A helical minibinder against Legionella guanylate cyclase

The starting design was a 63-residue minibinder with three helices, the third of which lodged in a largely hydrophobic pocket of the target, a guanylate cyclase from Legionella. All structures and binding effects described here were predicted by a model, and none was measured.

The target sequence: MKGIIFSNFLEMVEEVFSPEMVETIIEQSNLSTQGAYTDIGTYDHQELLRLIKNLSLATKIPISQLQIEYGNYLFNKFLSRYKDLIQTANSTFKFLQQVDNHIHVEVRKLYPEAELPRFECSMLNDHVMTMKYSSNHPFADLAEGLILGCSHYFKENIQLTRQELKPEVDKKYVILFTLAKKD

The starting binder: MEEMMREIARKRKSGEITAKQYYAQLMSYLGGLAKYYKEAGDKAMEDRAEEAMNPVVVIAELM

Here is the predicted structure of the unmutated complex.
């Protein structure tokens, strides 16, 4: 997992809670970096799970809610860097289809050893899309937060529901997201 | 270049700067490097500095 994901999590914790909360969760989480992650560095995703767990314990906010909040924060934080992708998409559905069709292909060429989630997008009709999310890391709530951040950017009212599916041969966590555009 | 990144990381580990200050200083430093290498005509180093700031991998790892 790229270090930028960890650095922005800690920045969000400072912004939303406090600098003292950041130091507390670092001290509790047995991190390889002591909280100084580099954007080009690759680190164990377990370190993020420990940071989120310790934040949940300290704030009494559920882990799932903290992941959703972080996903939304990340989307908004990097909106200017998504500019090329965002400008070619005119809706949340179009953007998410570009993630499935293009972004994962390009990232695999650059980082062939990257363990990436799999998306499978299907339009049921003009107002409803399904996304089968498949991953070996338990970040489906974080992905939900990114999706919700995207819907807010396009000013679309999207109702999101999800269903846990059976694990696949190659992916431990399988979630079916159903996105329904309202009005 | 690598020395400045180590100094920013040292300040973070020691508590001299907060997580927000660390991220801001890191992005400012990388942005300055990209501009410097662009003006020097060093495309390879400009691209490395820009890649270090590129969040496309964040989308791909989490979505």
């Amino acid at each position: 997992m790229k270090g930028i994901i960890f650095s922005n999590f800690l920045e969000m914790v400072e912004e939303v809670f406090s600098p003292e909360m950041v130091e507390t969760i670092i001290e509790q989480s047995n991190l390889s970096t002591q909280g100084a992650y580099t954007d080009i560095g690759t680190y164990d995703h377990q370190e993020l799970l420990r940071l989120i767990k310790n934040l949940s314990l300290a704030t009494k906010i559920p882990i799932s809610q903290l992941q959703i909040e972080y996903g939304n924060y990340l989307f908004n934080k990097f909106l200017s860097r998504y500019k090329d992708l965002i400008q070619t998409a005119n809706s949340t559905f179009k953007f998410l289809q570009q993630v499935d069709n293009h972004i994962h292909v390009e990232v695999r060429k650059l980082y062939p050893e990257a363990e990436l989630p799999r998306f499978e997008c299907s339009m049921l009709n003009d107002h409803v899309m399904t996304m089968k999310y498949s991953s070996n890391h338990p970040f489906a709530d974080l992905a939900e937060g990114l999706i919700l951040g995207c819907s807010h950017y396009f000013k679309e009212n999207i109702q999101l529901t999800r269903q846990e599916l059976k694990p696949e041969v190659d992916k431990k966590y399988v979630i079916l997201f159903t996105l329904a555009k309202k009005d | 270049m690598e020395e400045m990144m180590r100094e920013i990381a040292r300040k973070r580990k020691s508590g001299e700067i907060t997580a927000k200050q660390y991220y801001a200083q890191l992005m400012s430093y990388l942005g300055g490097l990209a501009k410097y290498y662009k003006e020097a005509g060093d495309k390879a180093m400009e691209d490395r500095a820009e890649e270090a700031m590129n969040p496309v991998v964040v989308i791909a790892e989490l979505m």

Binder residues Pro55 to Met63 occupied the pocket, among target residues including Ile5, Phe78, Ile103 and Leu146. The first two helices lay on a more polar surface, where binder Arg12 formed a salt bridge with target Glu23, and binder Thr18, Ala19 and Lys20 hydrogen-bonded to target Glu14. This design served as the first lead.

1. Given glutamine 25 to glutamate, the model expected essentially unaltered binding. Neither side chain at this second-helix position kept a steady contact with the target, which probably explains why the added charge mattered little.

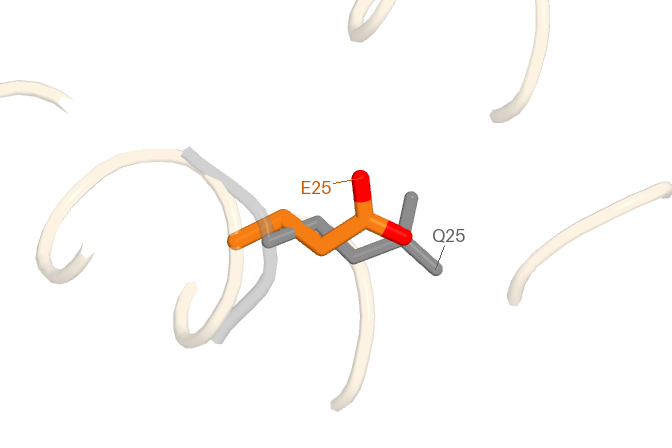
Glutamine 25 to glutamate, with the old side chain gray and the new one orange; target residues, blue in the close-ups, are too distant to appear here. The close-ups each come from a single predicted structure, whose polar contacts are dashed; the text follows the consensus of the predictions, so the two can differ.

2. For tyrosine 23 to arginine, the prediction was a decline in affinity from the current lead. The tyrosine, also in the second helix, had rested against target Asn8, Glu11 and Lys77. The arginine design could not be placed reliably, so the cause remained unclear.

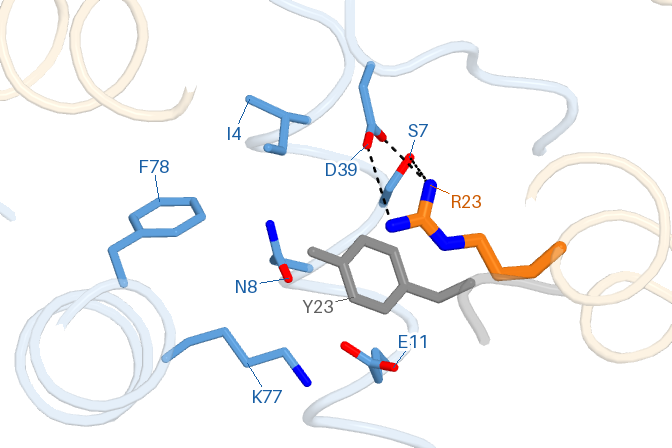
Tyrosine 23 to arginine, with target Asn8, Glu11, Lys77 and Phe78.

3. Between the current lead and the design changing methionine 5 to leucine, neither was clearly the better predicted binder. The first helix lost a contact with target Thr38, while binder Tyr23 gained one with target Ser7. The methionine's contact appeared dispensable.

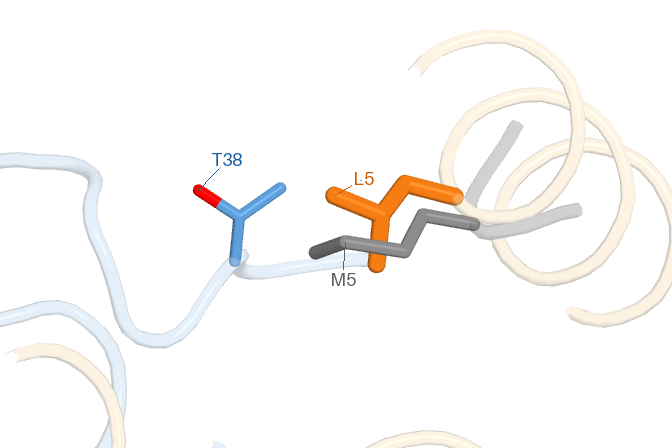
Methionine 5 to leucine, with target Thr38.

4. Together, tyrosine 23 to aspartate, valine 58 to isoleucine and alanine 60 to leucine were a predicted loss for binding. In the pocket, binder Val58 had touched target Ile5 and Leu74, and binder Ala60 had met target Val107 and hydrogen-bonded through its backbone to target His104. Crowding there or losing the tyrosine ring might have hurt, but the pose was uncertain and no mutation could be singled out.

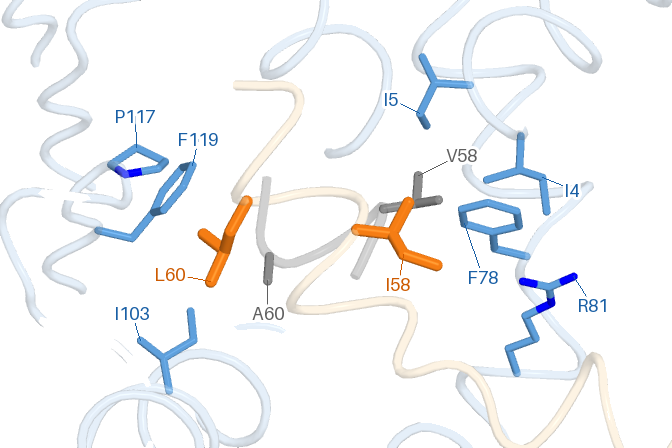
Alanine 60 to leucine and valine 58 to isoleucine, with target Ile5, Phe78, Ile103 and Phe119.

5. The modelled affinity conferred by valine 57 to phenylalanine roughly equalled that of the current lead. The ring kept the valine's contacts with target Lys2 and Tyr111 and also reached Val107 and Leu110. This third-helix site apparently had room, though extra packing brought no clear benefit.

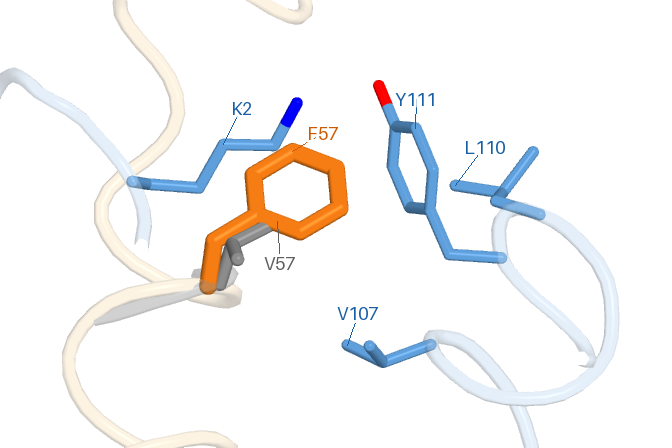
Valine 57 to phenylalanine, with target Lys2, Val107, Leu110 and Tyr111.

6. The mutations tyrosine 23 to phenylalanine, proline 55 to serine and methionine 63 to arginine severely compromised predicted affinity. Binder Pro55 had nestled against target Phe78, Arg81 and Tyr82, and the terminal Met63 against target Phe119 and Leu146. Burying arginine's charge among those last two would plausibly be costly, but with three mutations and no dependable pose, that remained a guess.

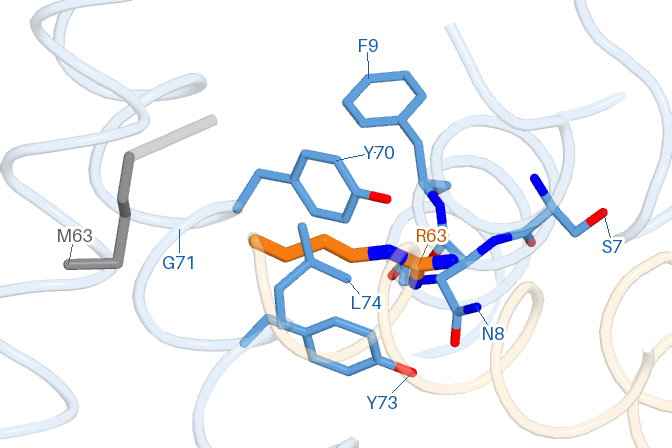
Methionine 63 to arginine, laid onto the earlier design's pose, with target Phe9, Met12, Tyr70 and Leu74.

7. Given lysine 13 to valine, the model expected much the same binding. This first-helix residue exchanged target Ala36 for nearby Gln34, suggesting that its charge was not needed.

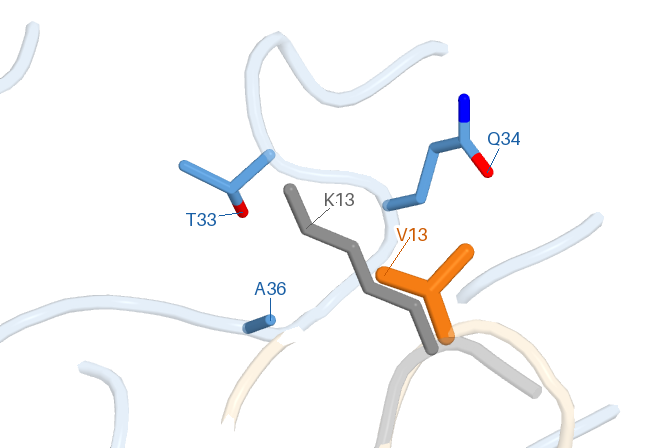
Lysine 13 to valine, with target Thr33, Gln34 and Ala36.

8. For lysine 13 to serine, lysine 20 to histidine and leucine 62 to threonine, computed affinity declined from the current lead. Binder Lys13 had touched target Ala36, binder Lys20 the acidic target residues Glu11, Glu14 and Glu15, and binder Leu62 target Ile5 and Leu142. Either charge pairing or hydrophobic packing could have suffered, but the new pose was too uncertain to tell.

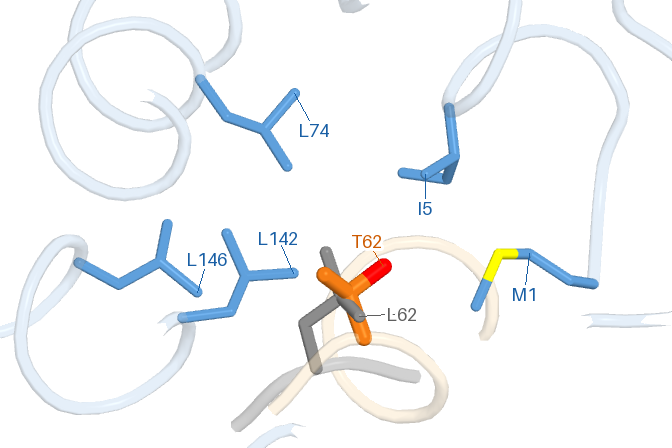
Leucine 62 to threonine, with target Ile5, Leu74, Leu142 and Leu146.

9. Between the current lead and the design changing only leucine 62 to glutamine, the better predicted binder was the lead. No trustworthy pose emerged, but a polar amide would likely be a poor substitute for leucine against target Ile5 and Leu142. That reading also fitted the threonine design.

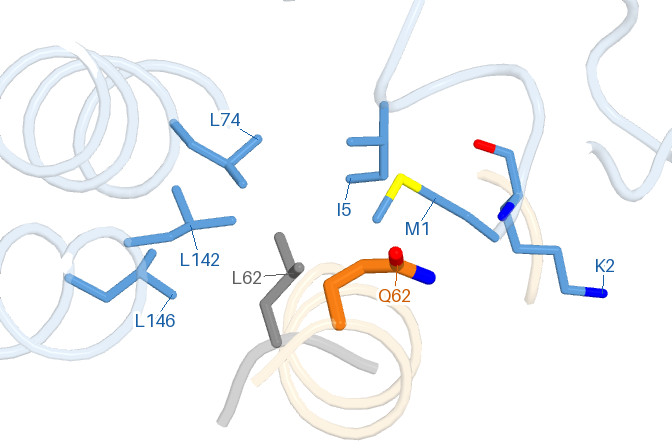
Leucine 62 to glutamine, with target Met1, Ile5, Leu142 and Leu146.

10. Isoleucine 59 to valine, alanine 60 to leucine and glutamate 61 to methionine were jointly a loss for modelled binding. Binder Ile59 had lain against target Tyr82, Val99 and Ile103, and binder Glu61 had hydrogen-bonded to the backbone of target Lys2. The new contacts could not be established. Leucine at position 60 had now featured in two weaker designs, hinting at limited space without isolating the cause.

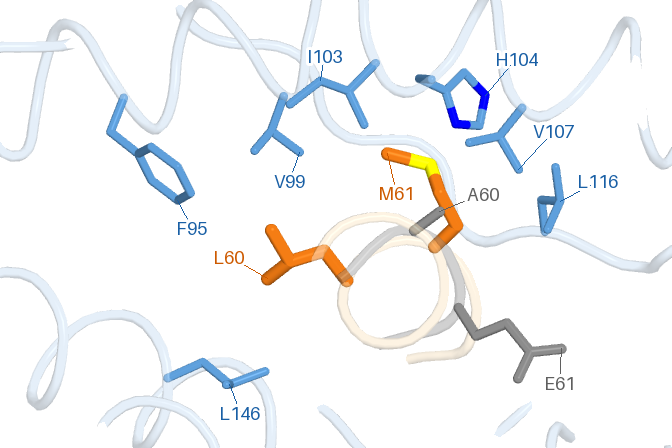
Glutamate 61 to methionine and alanine 60 to leucine, with target Ile103, His104, Val107 and Leu116.

11. The predicted affinity conferred by glutamate 61 to histidine about matched that of the current lead. Histidine leaned on target Lys2, Tyr111 and Leu116, perhaps offsetting the loss of two hydrogen bonds, the glutamate's to target Lys2 and binder Ala60's to target His104. The starting design remained the lead, with no mutation carried forward.

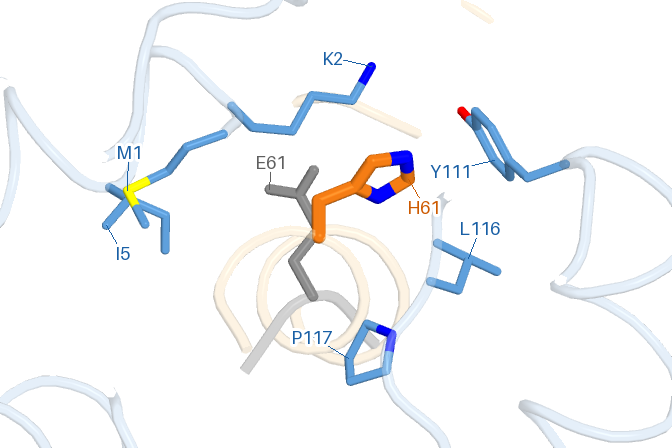
Glutamate 61 to histidine, with target Met1, Lys2, Tyr111 and Leu116.

12. The tyrosine 23 to proline mutation greatly boosted predicted affinity. The pose shifted, taking position 23 from target Asn8, Glu11 and Lys77 to target His102. Binder Arg12 gave up its salt bridge and met target Thr88, while binder Tyr22 reached target Asp84 and Leu85. The gain probably owed more to this relocation than to proline's own contact. This design became the current lead.

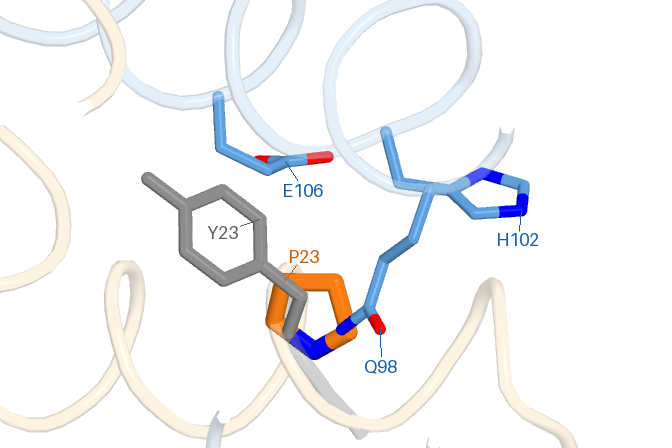
Tyrosine 23 to proline, with the old binder laid onto the new pose beside target Gln98, His102 and Glu106.

13. Given alanine 19 to valine, the model expected diminished binding. The second-helix alanine had only grazed target Gln98 and His102. With valine the pose shifted again, placing this residue against target Leu10, Glu11 and Glu14 and breaking the binder's contacts with target Asp84, Leu85 and Thr88. Returning toward the original surface may explain the decline.

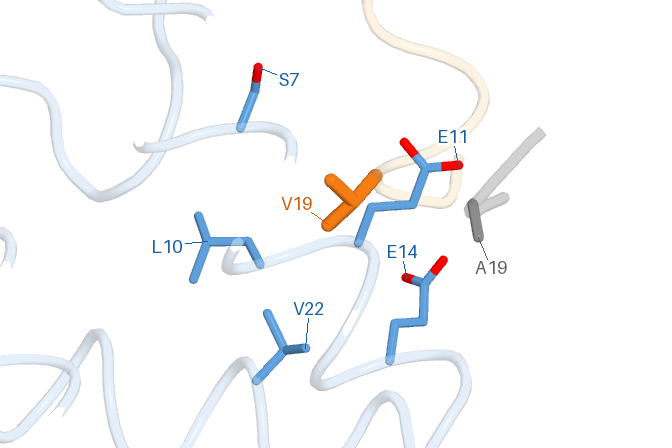
Alanine 19 to valine, with the old binder laid onto the new pose beside target Leu10, Glu11 and Glu14.

14. Between the current lead and a design combining proline 23 to tyrosine, glutamine 25 to glutamate and asparagine 54 to leucine, the new design was by far the better predicted binder. Where proline had touched only target His102, the restored tyrosine also met Leu85, Gln98 and Ile103, hydrogen-bonding to Thr88 and the Leu85 backbone. In the third helix, binder Leu54 traded asparagine's hydrogen bond to the target Asp39 backbone for packing against target Lys2, Ile4, Asp39 and Ile40. Position 25 still lacked a steady partner, so the other two mutations seemed the likelier contributors, though neither was isolated. All three were carried forward.

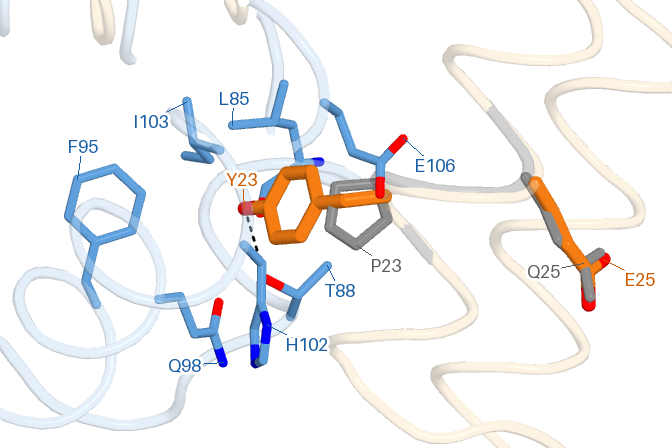
Proline 23 to tyrosine and glutamine 25 to glutamate, with target Leu85, Thr88, Gln98, His102 and Ile103.

15. Glutamate 51 to glutamine was roughly neutral for predicted binding. This third-helix residue stayed against target Ile40 and added a hydrogen bond to target Asp39. Competition from water may have limited that bond's value, and the lead was unchanged.

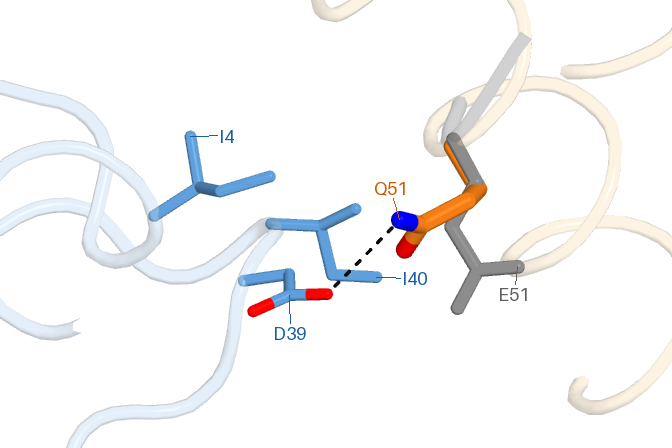
Glutamate 51 to glutamine, with target Ile4, Asp39 and Ile40.

16. The computed affinity conferred by methionine 63 to tyrosine trailed that of the current lead. Tyrosine kept target Phe119 and Leu146, reached Phe95, Leu96, Val99 and Ile147, and added hydrogen bonds. However, binder Arg12, Ala19 and Tyr23 lost packing against target Thr88, Gln98 and His102, respectively. The bulky ring may have filled the pocket at the expense of the other helices' fit.

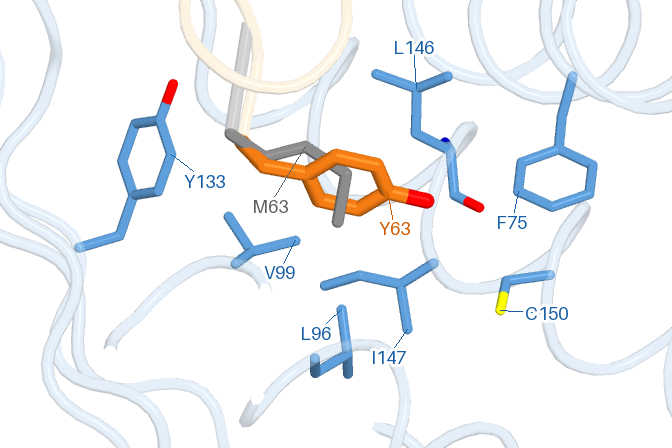
Methionine 63 to tyrosine, with target Leu96, Val99, Leu146 and Ile147.

17. The mutations lysine 20 to tyrosine, proline 55 to leucine and valine 58 to methionine sharply compromised predicted affinity. Position 20 still touched target His102. Binder Met58 added target Ile4 and Leu74 to the valine's contacts, while position 55 exchanged target Leu85 for Phe78. Binder Tyr22 and Tyr23 also lost their packing against Leu85. Extra bulk may have unsettled the fit there, but no single mutation could be blamed.

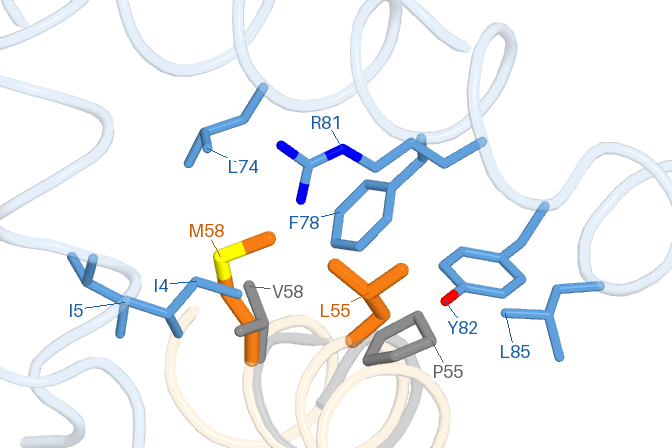
Valine 58 to methionine and proline 55 to leucine, with target Ile5, Leu74, Phe78, Tyr82 and Leu85.

The best overall was design 14, predicted to bind far better than the start. With tyrosine restored at position 23, it differed from the start only by glutamine 25 to glutamate and asparagine 54 to leucine.

Its sequence: MEEMMREIARKRKSGEITAKQYYAELMSYLGGLAKYYKEAGDKAMEDRAEEAMLPVVVIAELM

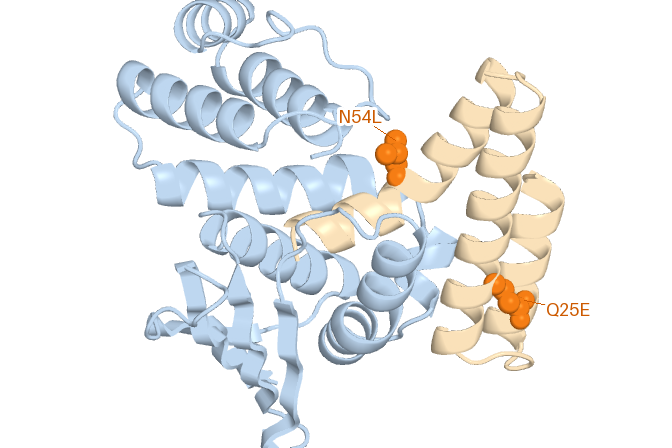
The final complex, with the target pale blue, the binder pale orange and the side chains that differ from the start as orange spheres.

The predictions favored a hydrophobic anchor of moderately sized side chains in the target's pocket: binder Leu54, Pro55, Val56 to Val58, Ile59, a small Ala60, Leu62 and a flexible Met63, with Glu61 hydrogen-bonding to the target's amino-terminal backbone. They also favored seating the first two helices by target Leu85, Thr88 and His102, where binder Tyr23 supplied both a ring and hydrogen bonds, supported by Arg12 and Tyr22. Binder positions 5, 13, 25, 51, 57 and 61 tolerated the single mutations tried. The predictions argued against a polar residue at 62, tyrosine at 63, valine at 19 and, in the starting pose, arginine at 23. Less certainly, because these came in combinations, they discouraged charge at 63, replacing Pro55, and extra bulk at 58 or 60.